# Redesigning a nanobody against HypA/HybF

The target, hydrogenase nickel incorporation protein HypA/HybF from Bacillales: MHEVSLIYEVLVHVEQASRQEGMDKVTTIKLTIGNQMMVMPEALQFAFDTLRKEPAAEAELKWEIVEGNDFYIDYIEGEEASD

The starting nanobody: QVQLVESGGGLVQAGGSLRLSCAASGRTFSNYIMGWFRQAPGKEREIVGAIRGRSGSTYYADSVRGRVTISRDYAQNTVYLQMNSLKPEDTAVYYCAAGRKYVLNLDRFEEFVDYWGQGTQVTVSS

The predicted pose of the binder on its target:
Amino acid sequence: MHEVSLIYEVLVHVEQASRQEGMDKVTTIKLTIGNQMMVMPEALQFAFDTLRKEPAAEAELKWEIVEGNDFYIDYIEGEEASD
Amino acid sequence: QVQLVESGGGLVQAGGSLRLSCAASGRTFSNYIMGWFRQAPGKEREIVGAIRGRSGSTYYADSVRGRVTISRDYAQNTVYLQMNSLKPEDTAVYYCAAGRKYVLNLDRFEEFVDYWGQGTQVTVSS
């Protein structure tokens, strides 16, 4: 599935960033999606809900549709590990 | 109240060096991206560079690469910009900035800044 493959790659990058920055819990993932990528929002959300796991198990997925064929993560938000 | 206060600006001859400081107060910024921006008269504000929170990894704009270094003192909640080999085109107001969001492409950091400092003037004479 196109959306499944995209979300898988997103989650891999999010995990790497969270480890590097000490985020225990990712709360937000924001994407930019080109309209030529042929992404269906419902399928993207379903793939995210199905594949998400720690540290992003409870994260909100957000996106913005733009002109073109780009697909990338703008930013993530997270929380520090508690002591 | 959250506050970012820049210092260390002034007049310097071309080829000289300056160290800018940004003292942050009102909260801990240890996991924020901290950055430096500048705006010359009649030009758009541009990023100089940024430093990530815990990892401490840095980004520098091409126009200053090799001439600047950003560093942090986490205990003092302060970020520094060391500028060397200064040129007249480096003349600008320099702003400290902080953002909570982890921005993957730091050249777009300006879009996600939460707090701005007031700025400090740097003037490089020829």

The site combines a target helix bearing Glu21, a strand running through Tyr72 to Glu77, and a loop bearing Glu80. The binder's CDR3 pairs with the strand through backbone hydrogen bonds, while CDR1 and CDR2 meet the acidic patch of target Glu21 and Glu80. Numbering is sequential along each chain.

Every structure and binding outcome here is computed rather than measured. Each design is compared with the parent sequence, the best so far.

## Tyr102 to His, Phe112 to Ser

The predicted outcome of Tyr102 to His with Phe112 to Ser is a loss of affinity. His102 keeps the backbone bond to target Ile76 but loses target Ala17, and Ser112 gives up packing against target Tyr75. Reduced nonpolar contact may be responsible.

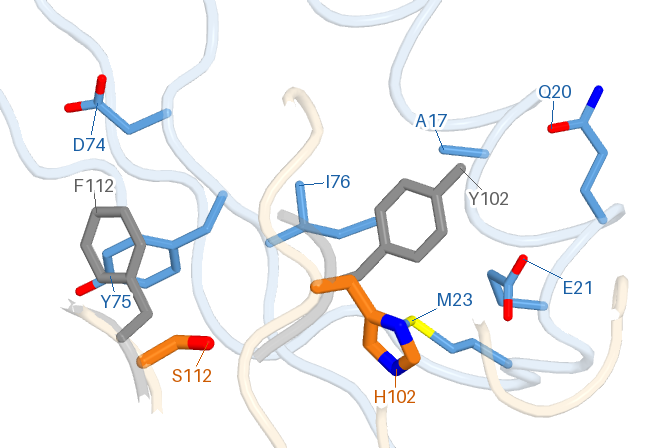
Tyr102 to His and Phe112 to Ser near target Ala17, Tyr75 and Ile76, with old side chains gray, new ones orange and target residues blue. The close-ups each come from a single predicted structure, whose polar contacts are dashed; some don't hold up in repeat predictions, and the text doesn't count them.

## Asn31 to Arg, Arg54 to Lys

The variant with Asn31 to Arg and Arg54 to Lys shows improved predicted binding. Arg31 rests against target Glu80 without the former hydrogen bond, and Lys54 keeps its contacts with target Glu21 but loses the Glu80 salt bridge. Binder Arg108 gains packing against target Tyr72. Extra positive charge may suit this acidic site. Both substitutions carry forward.

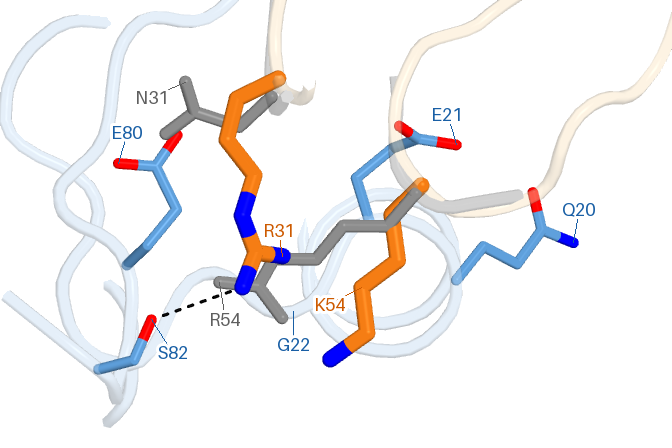
Asn31 to Arg and Arg54 to Lys near target Glu21 and Glu80.

## Arg31 to Glu, Arg108 to Ser

Arg31 to Glu with Arg108 to Ser yields a binder expected to grip far less firmly. The complex cannot be modelled reliably, so the new contacts are unknown. Glu31 might repel target Glu80, and serine cannot replace Arg108's salt bridge to target Asp74.

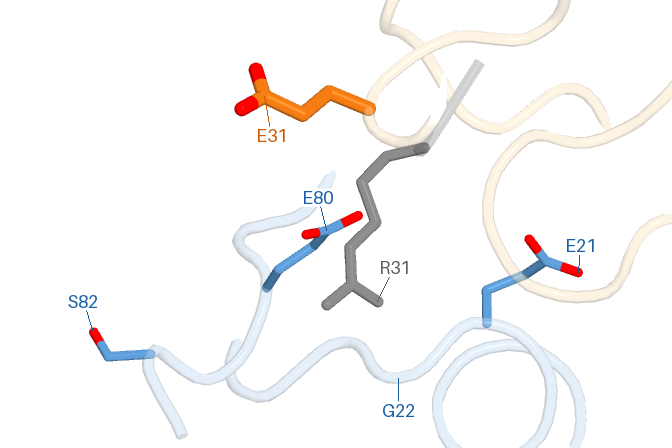
Arg31 to Glu, with target Glu21 and Glu80.

## Gly53 to Arg, Asn105 to Tyr

For Gly53 to Arg with Asn105 to Tyr, predicted binding is much lower. Both positions previously had little or no contact. Arg53 now forms salt bridges with target Glu21 and Glu80, and Tyr105 lies against target Tyr72. These added contacts do not explain the loss.

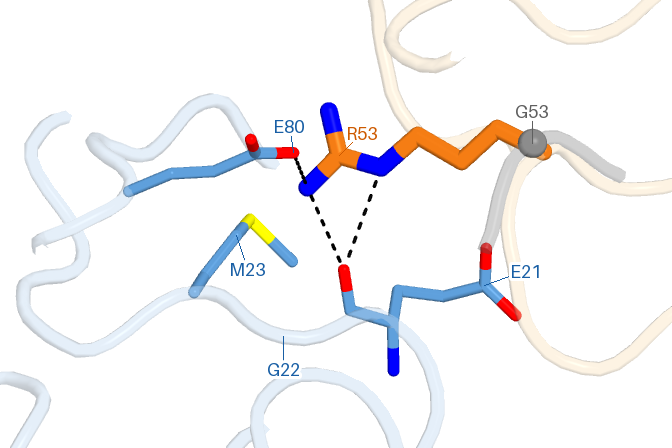
Gly53 to Arg near target Glu21 and Glu80.

## Lys54 to Gln, Leu104 to His

Lys54 to Gln with Leu104 to His brings a predicted loss of affinity. Both positions keep their contacts, and His104 also reaches target His13. The cost may lie in removing a positive charge or placing a polar ring against target Ile73.

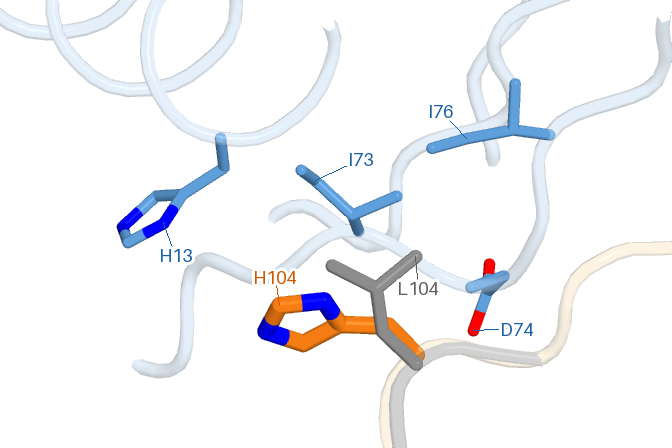
Leu104 to His near target His13 and Ile73.

## Val103 to Ile, Arg108 to Leu

The variant with Val103 to Ile and Arg108 to Leu shows sharply reduced predicted binding. Ile103 makes fuller contact with target Tyr75, but Leu108 loses the bonds to target Tyr72 and Asp74. Binder Leu104 also loses its backbone bond to Asp74, suggesting loosened strand pairing.

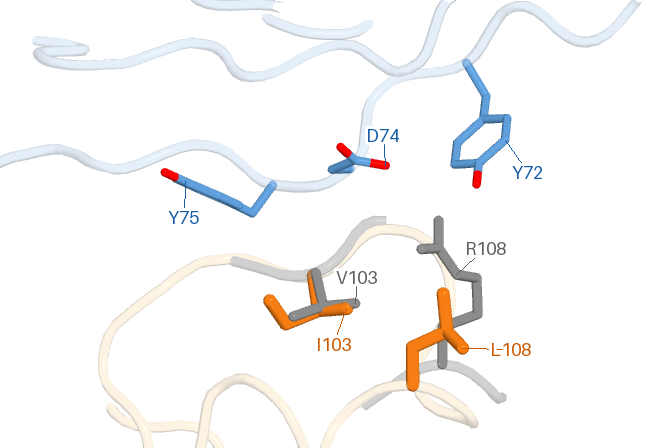
Val103 to Ile and Arg108 to Leu near target Tyr72, Asp74 and Tyr75.

## Ser55 to Leu, Arg100 to Tyr

Ser55 to Leu with Arg100 to Tyr yields a weaker modelled grip. Leu55 loses serine's hydrogen bonds to target Glu21, and Tyr100 loses a glancing contact with target Gly78. The missing hydroxyl or the missing charge could matter.

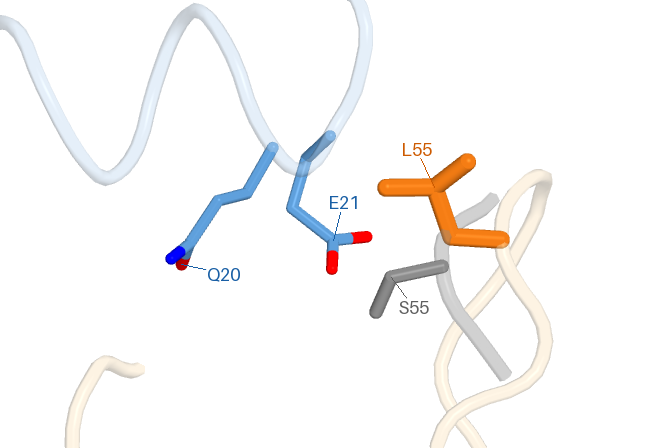
Ser55 to Leu near target Gln20 and Glu21.

## Tyr102 to Gln, Phe112 to Tyr

For Tyr102 to Gln with Phe112 to Tyr, predicted binding is higher. Gln102 releases target Ala17 and Glu21 but holds Met23 and Ile76. Tyr112 preserves the ring packing and adds a hydrogen bond to target Asp74, while binder Leu104 gains target Tyr75. These gains may outweigh the salt bridges lost by binder Lys101 and Arg108. Both substitutions join the parent sequence.

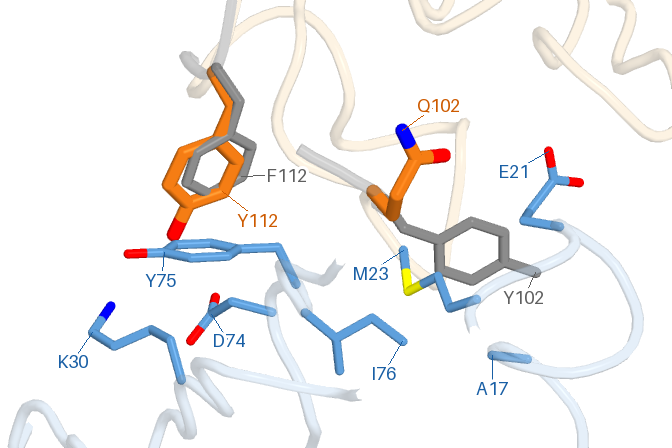
Tyr102 to Gln and Phe112 to Tyr near target Met23, Asp74, Tyr75 and Ile76.

## Ser55 to Phe, Tyr112 to Gly

The predicted outcome of Ser55 to Phe with Tyr112 to Gly is a large loss of affinity. Phe55 touches target Gln20 and Glu21 without serine's hydrogen bonds, and Gly112 loses target Asp74 and Tyr75. The hold on both helix and strand probably suffers.

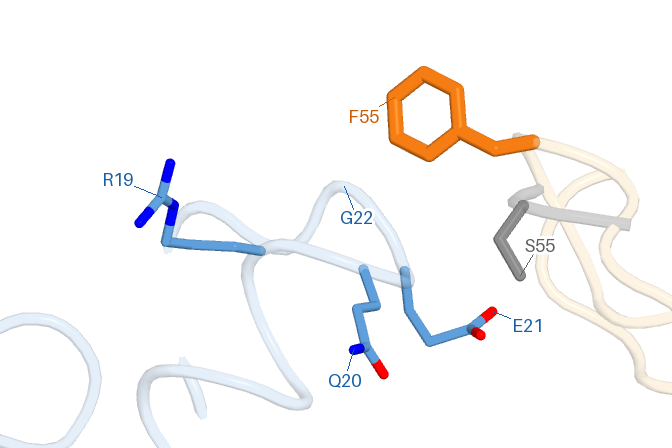
Ser55 to Phe near target Gln20 and Glu21.

## Ser55 to Arg, Arg108 to Asn

The variant with Ser55 to Arg and Arg108 to Asn shows reduced predicted binding. Arg55 gains a salt bridge to target Glu21, but binder Arg52 and Lys54 each lose a contact there. Asn108, perhaps too short, loses the hydrogen bond to target Tyr72.

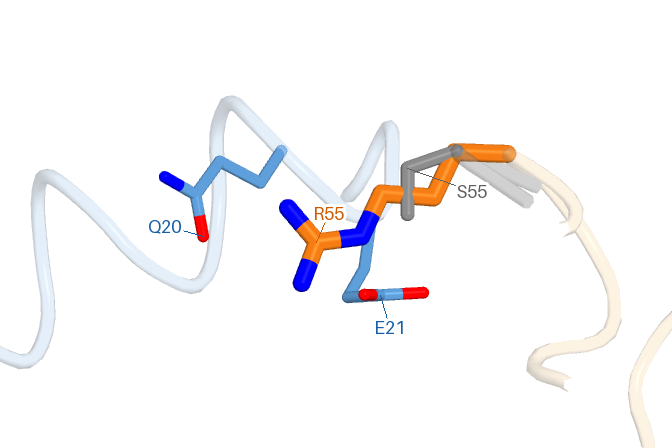
Ser55 to Arg near target Gln20 and Glu21.

## Leu104 to Pro, Tyr112 to Ser

Leu104 to Pro with Tyr112 to Ser yields a far weaker predicted grip. Proline has no backbone NH, so the bond to target Asp74 disappears, and some packing goes too. Ser112 loses Asp74 and only grazes target Tyr75. Both changes plausibly loosen CDR3.

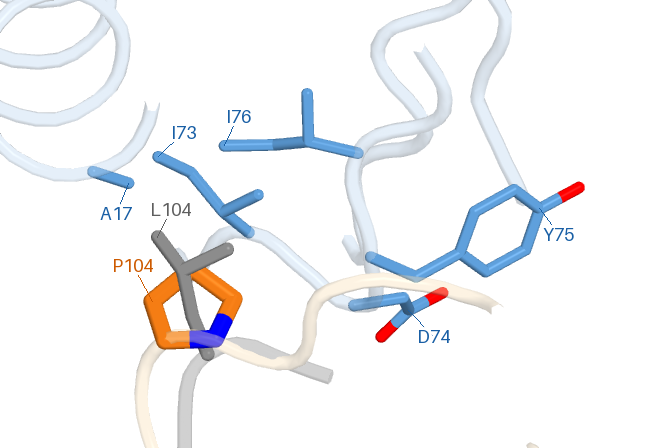
Leu104 to Pro near target Ile73, Asp74 and Ile76.

## Arg52 to Ala, Leu104 to Ile

For Arg52 to Ala with Leu104 to Ile, computed binding is much lower. Ala52 scarcely reaches target Glu21, where arginine rested. Ile104 keeps its backbone bond but loses target Ala17, Tyr75 and Ile76, suggesting that shape matters as well as hydrophobicity.

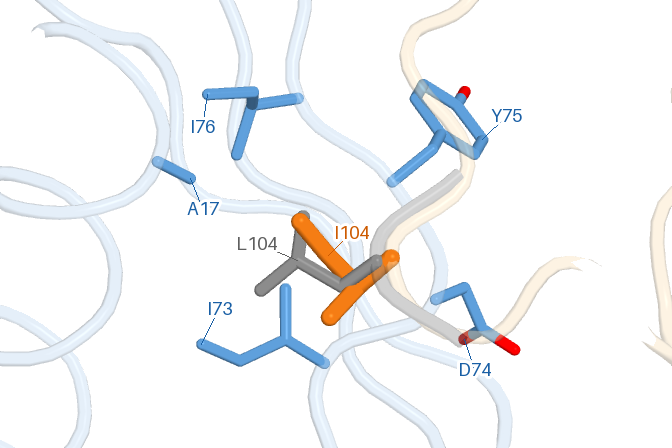
Leu104 to Ile near target Ala17, Ile73 and Ile76.

## Arg31 to Asn, Tyr112 to Phe

Arg31 to Asn with Tyr112 to Phe brings a predicted loss of affinity. Asn31 trades salt bridges with target Glu80 and Asp83 for a hydrogen bond to Glu80. Phe112 retains the packing but loses the hydrogen bond to target Asp74. Either reversion could be responsible.

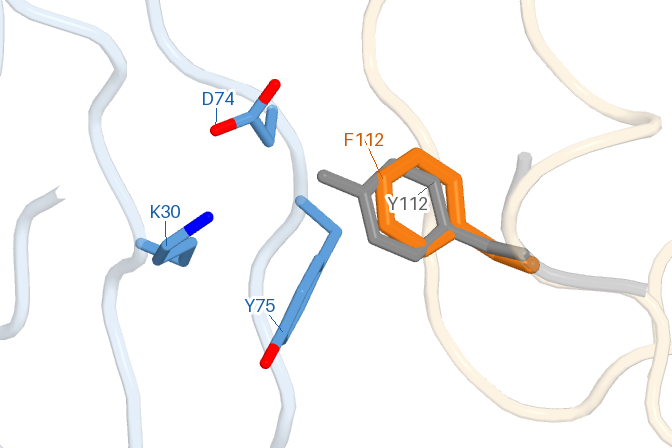
Tyr112 to Phe near target Asp74 and Tyr75.

## Arg31 to Lys, Leu104 to Gly

The variant with Arg31 to Lys and Leu104 to Gly shows greatly reduced predicted binding. Lys31, though positive, loses arginine's salt bridges. Gly104 retains only its backbone bond, and binder Tyr112 lets go of target Asp74. Strand pairing apparently needs side-chain support.

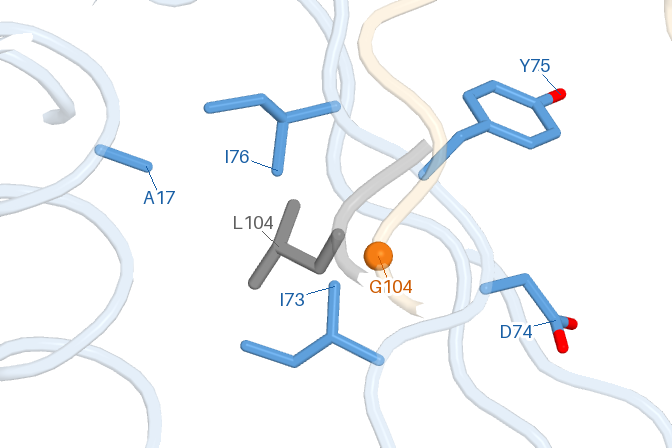
Leu104 to Gly near target Ala17, Ile73 and Asp74.

## Arg31 to Leu, Ser55 to Pro

Arg31 to Leu with Ser55 to Pro yields a binder expected to hold far less firmly. Leu31 touches target Glu79 and Glu80 but cannot form salt bridges. Pro55 loses serine's hydrogen bonds, and binder Lys54 leaves target Glu21, possibly because proline reshapes CDR2.

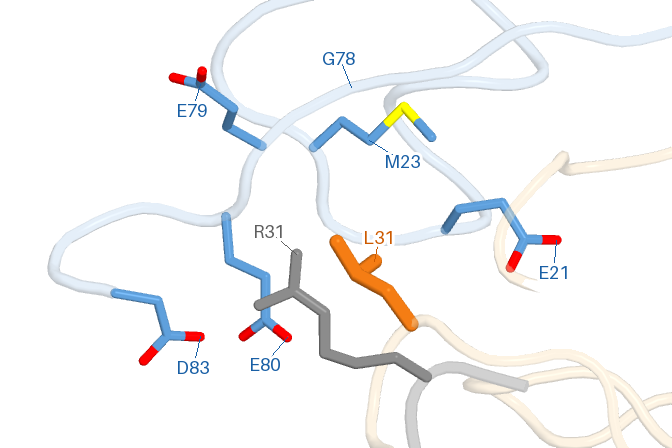
Arg31 to Leu near target Glu79, Glu80 and Asp83.

## Gly53 to Arg, Leu104 to Phe

For Gly53 to Arg with Leu104 to Phe, predicted binding is higher. Where glycine made little contact, Arg53 hydrogen-bonds to the backbone of target Glu21 and Gly22 and forms a salt bridge with Glu80. Phe104 keeps all of leucine's contacts and adds target His13, perhaps better filling the space between helix and strand. Arg53 fared poorly alongside Tyr105 in an earlier parent, so its own contribution is uncertain. Both substitutions carry forward.

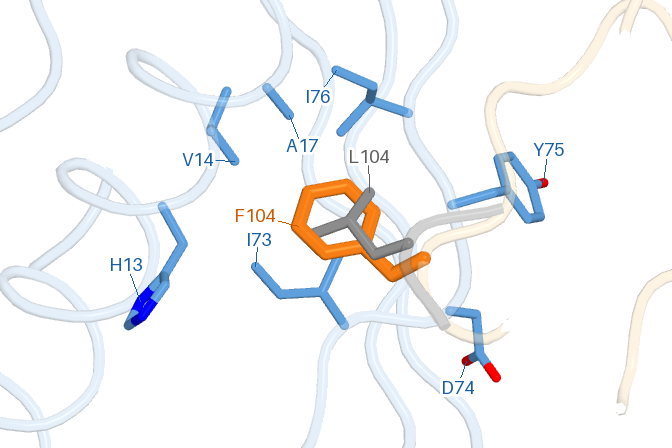
Leu104 to Phe near target His13, Ala17, Ile73 and Ile76.

## Arg52 to Tyr, Val103 to Ala

The predicted outcome of Arg52 to Tyr with Val103 to Ala is a large loss of affinity. Position 52 still meets target Glu21, and 103 still skims target Asp74 and Tyr75. The contacts offer no explanation, though lost positive charge may contribute.

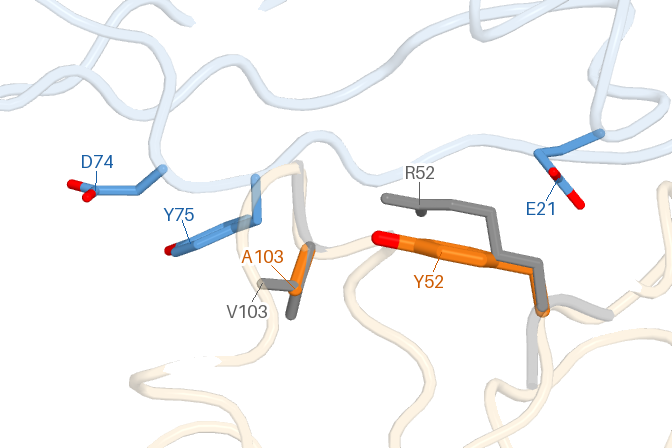
Arg52 to Tyr and Val103 to Ala near target Glu21, Asp74 and Tyr75.

## Ser55 to Gly, Arg108 to Leu

The variant with Ser55 to Gly and Arg108 to Leu shows reduced predicted binding. Neither new residue contacts the target consistently. Losing the hydrogen bonds to target Glu21 and Tyr72, respectively, is a likely cause.

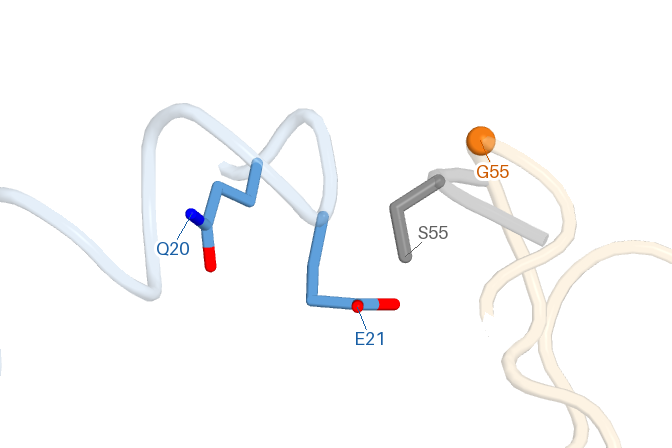
Ser55 to Gly near target Gln20 and Glu21.

## Arg52 to Leu, Lys101 to Gly

Arg52 to Leu with Lys101 to Gly yields a much weaker modelled grip. Leu52 keeps only faint contact with target Glu21, and Gly101 loses target Tyr75 and Glu77. Binder Arg100 takes over those two contacts, apparently without offsetting the removal of two positive side chains.

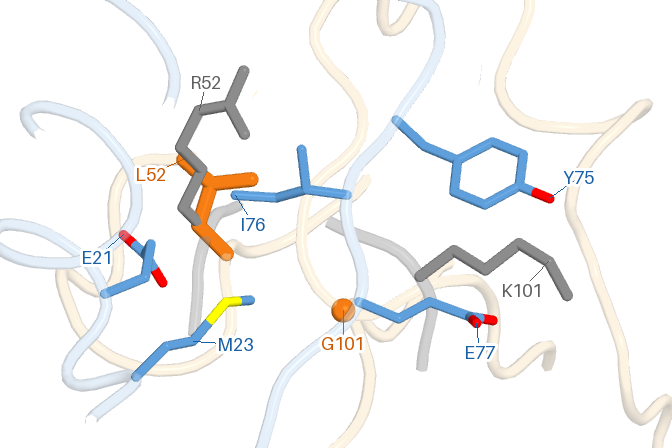
Arg52 to Leu and Lys101 to Gly near target Glu21, Tyr75 and Glu77.

## The final design

The best design is: QVQLVESGGGLVQAGGSLRLSCAASGRTFSRYIMGWFRQAPGKEREIVGAIRRKSGSTYYADSVRGRVTISRDYAQNTVYLQMNSLKPEDTAVYYCAAGRKQVFNLDRFEEYVDYWGQGTQVTVSS

It carries Asn31 to Arg, Gly53 to Arg, Arg54 to Lys, Tyr102 to Gln, Leu104 to Phe and Phe112 to Tyr. It is predicted to bind far better than the start, with a confidently modelled interface.

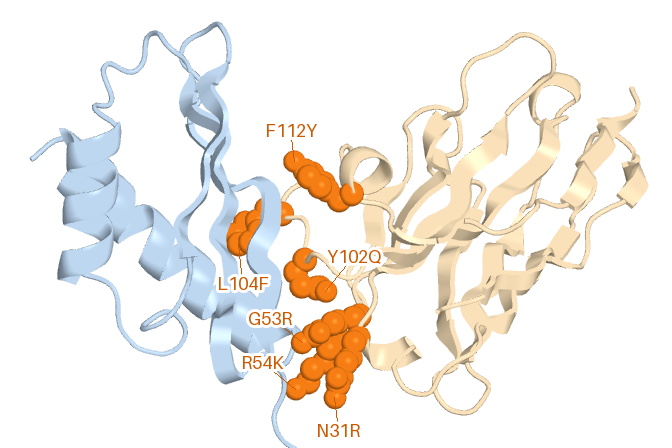
The final complex, with the target pale blue, the binder pale orange and substituted side chains as orange spheres.

## What this target wants

Because substitutions came in pairs, preferences at single positions are inferences. Along the target strand, the predictions favor backbone pairing from binder positions 102 and 104, with Gln accepted at 102 and a large hydrophobic residue, Phe or Leu, at 104. They favor Tyr112 against target Asp74 and Tyr75, Lys101 against target Tyr75 and Glu77, and Arg108 reaching target Tyr72.

Around target Glu21 and Glu80, they favor positive side chains, as in binder Arg31, Arg52, Arg53, Lys54 and Arg100, with a small hydrogen-bonding Ser at 55.

The predictions argue against removing those charges, shrinking 112, replacing Ser55 or Arg108, or putting Pro, Gly, Ile or His at 104.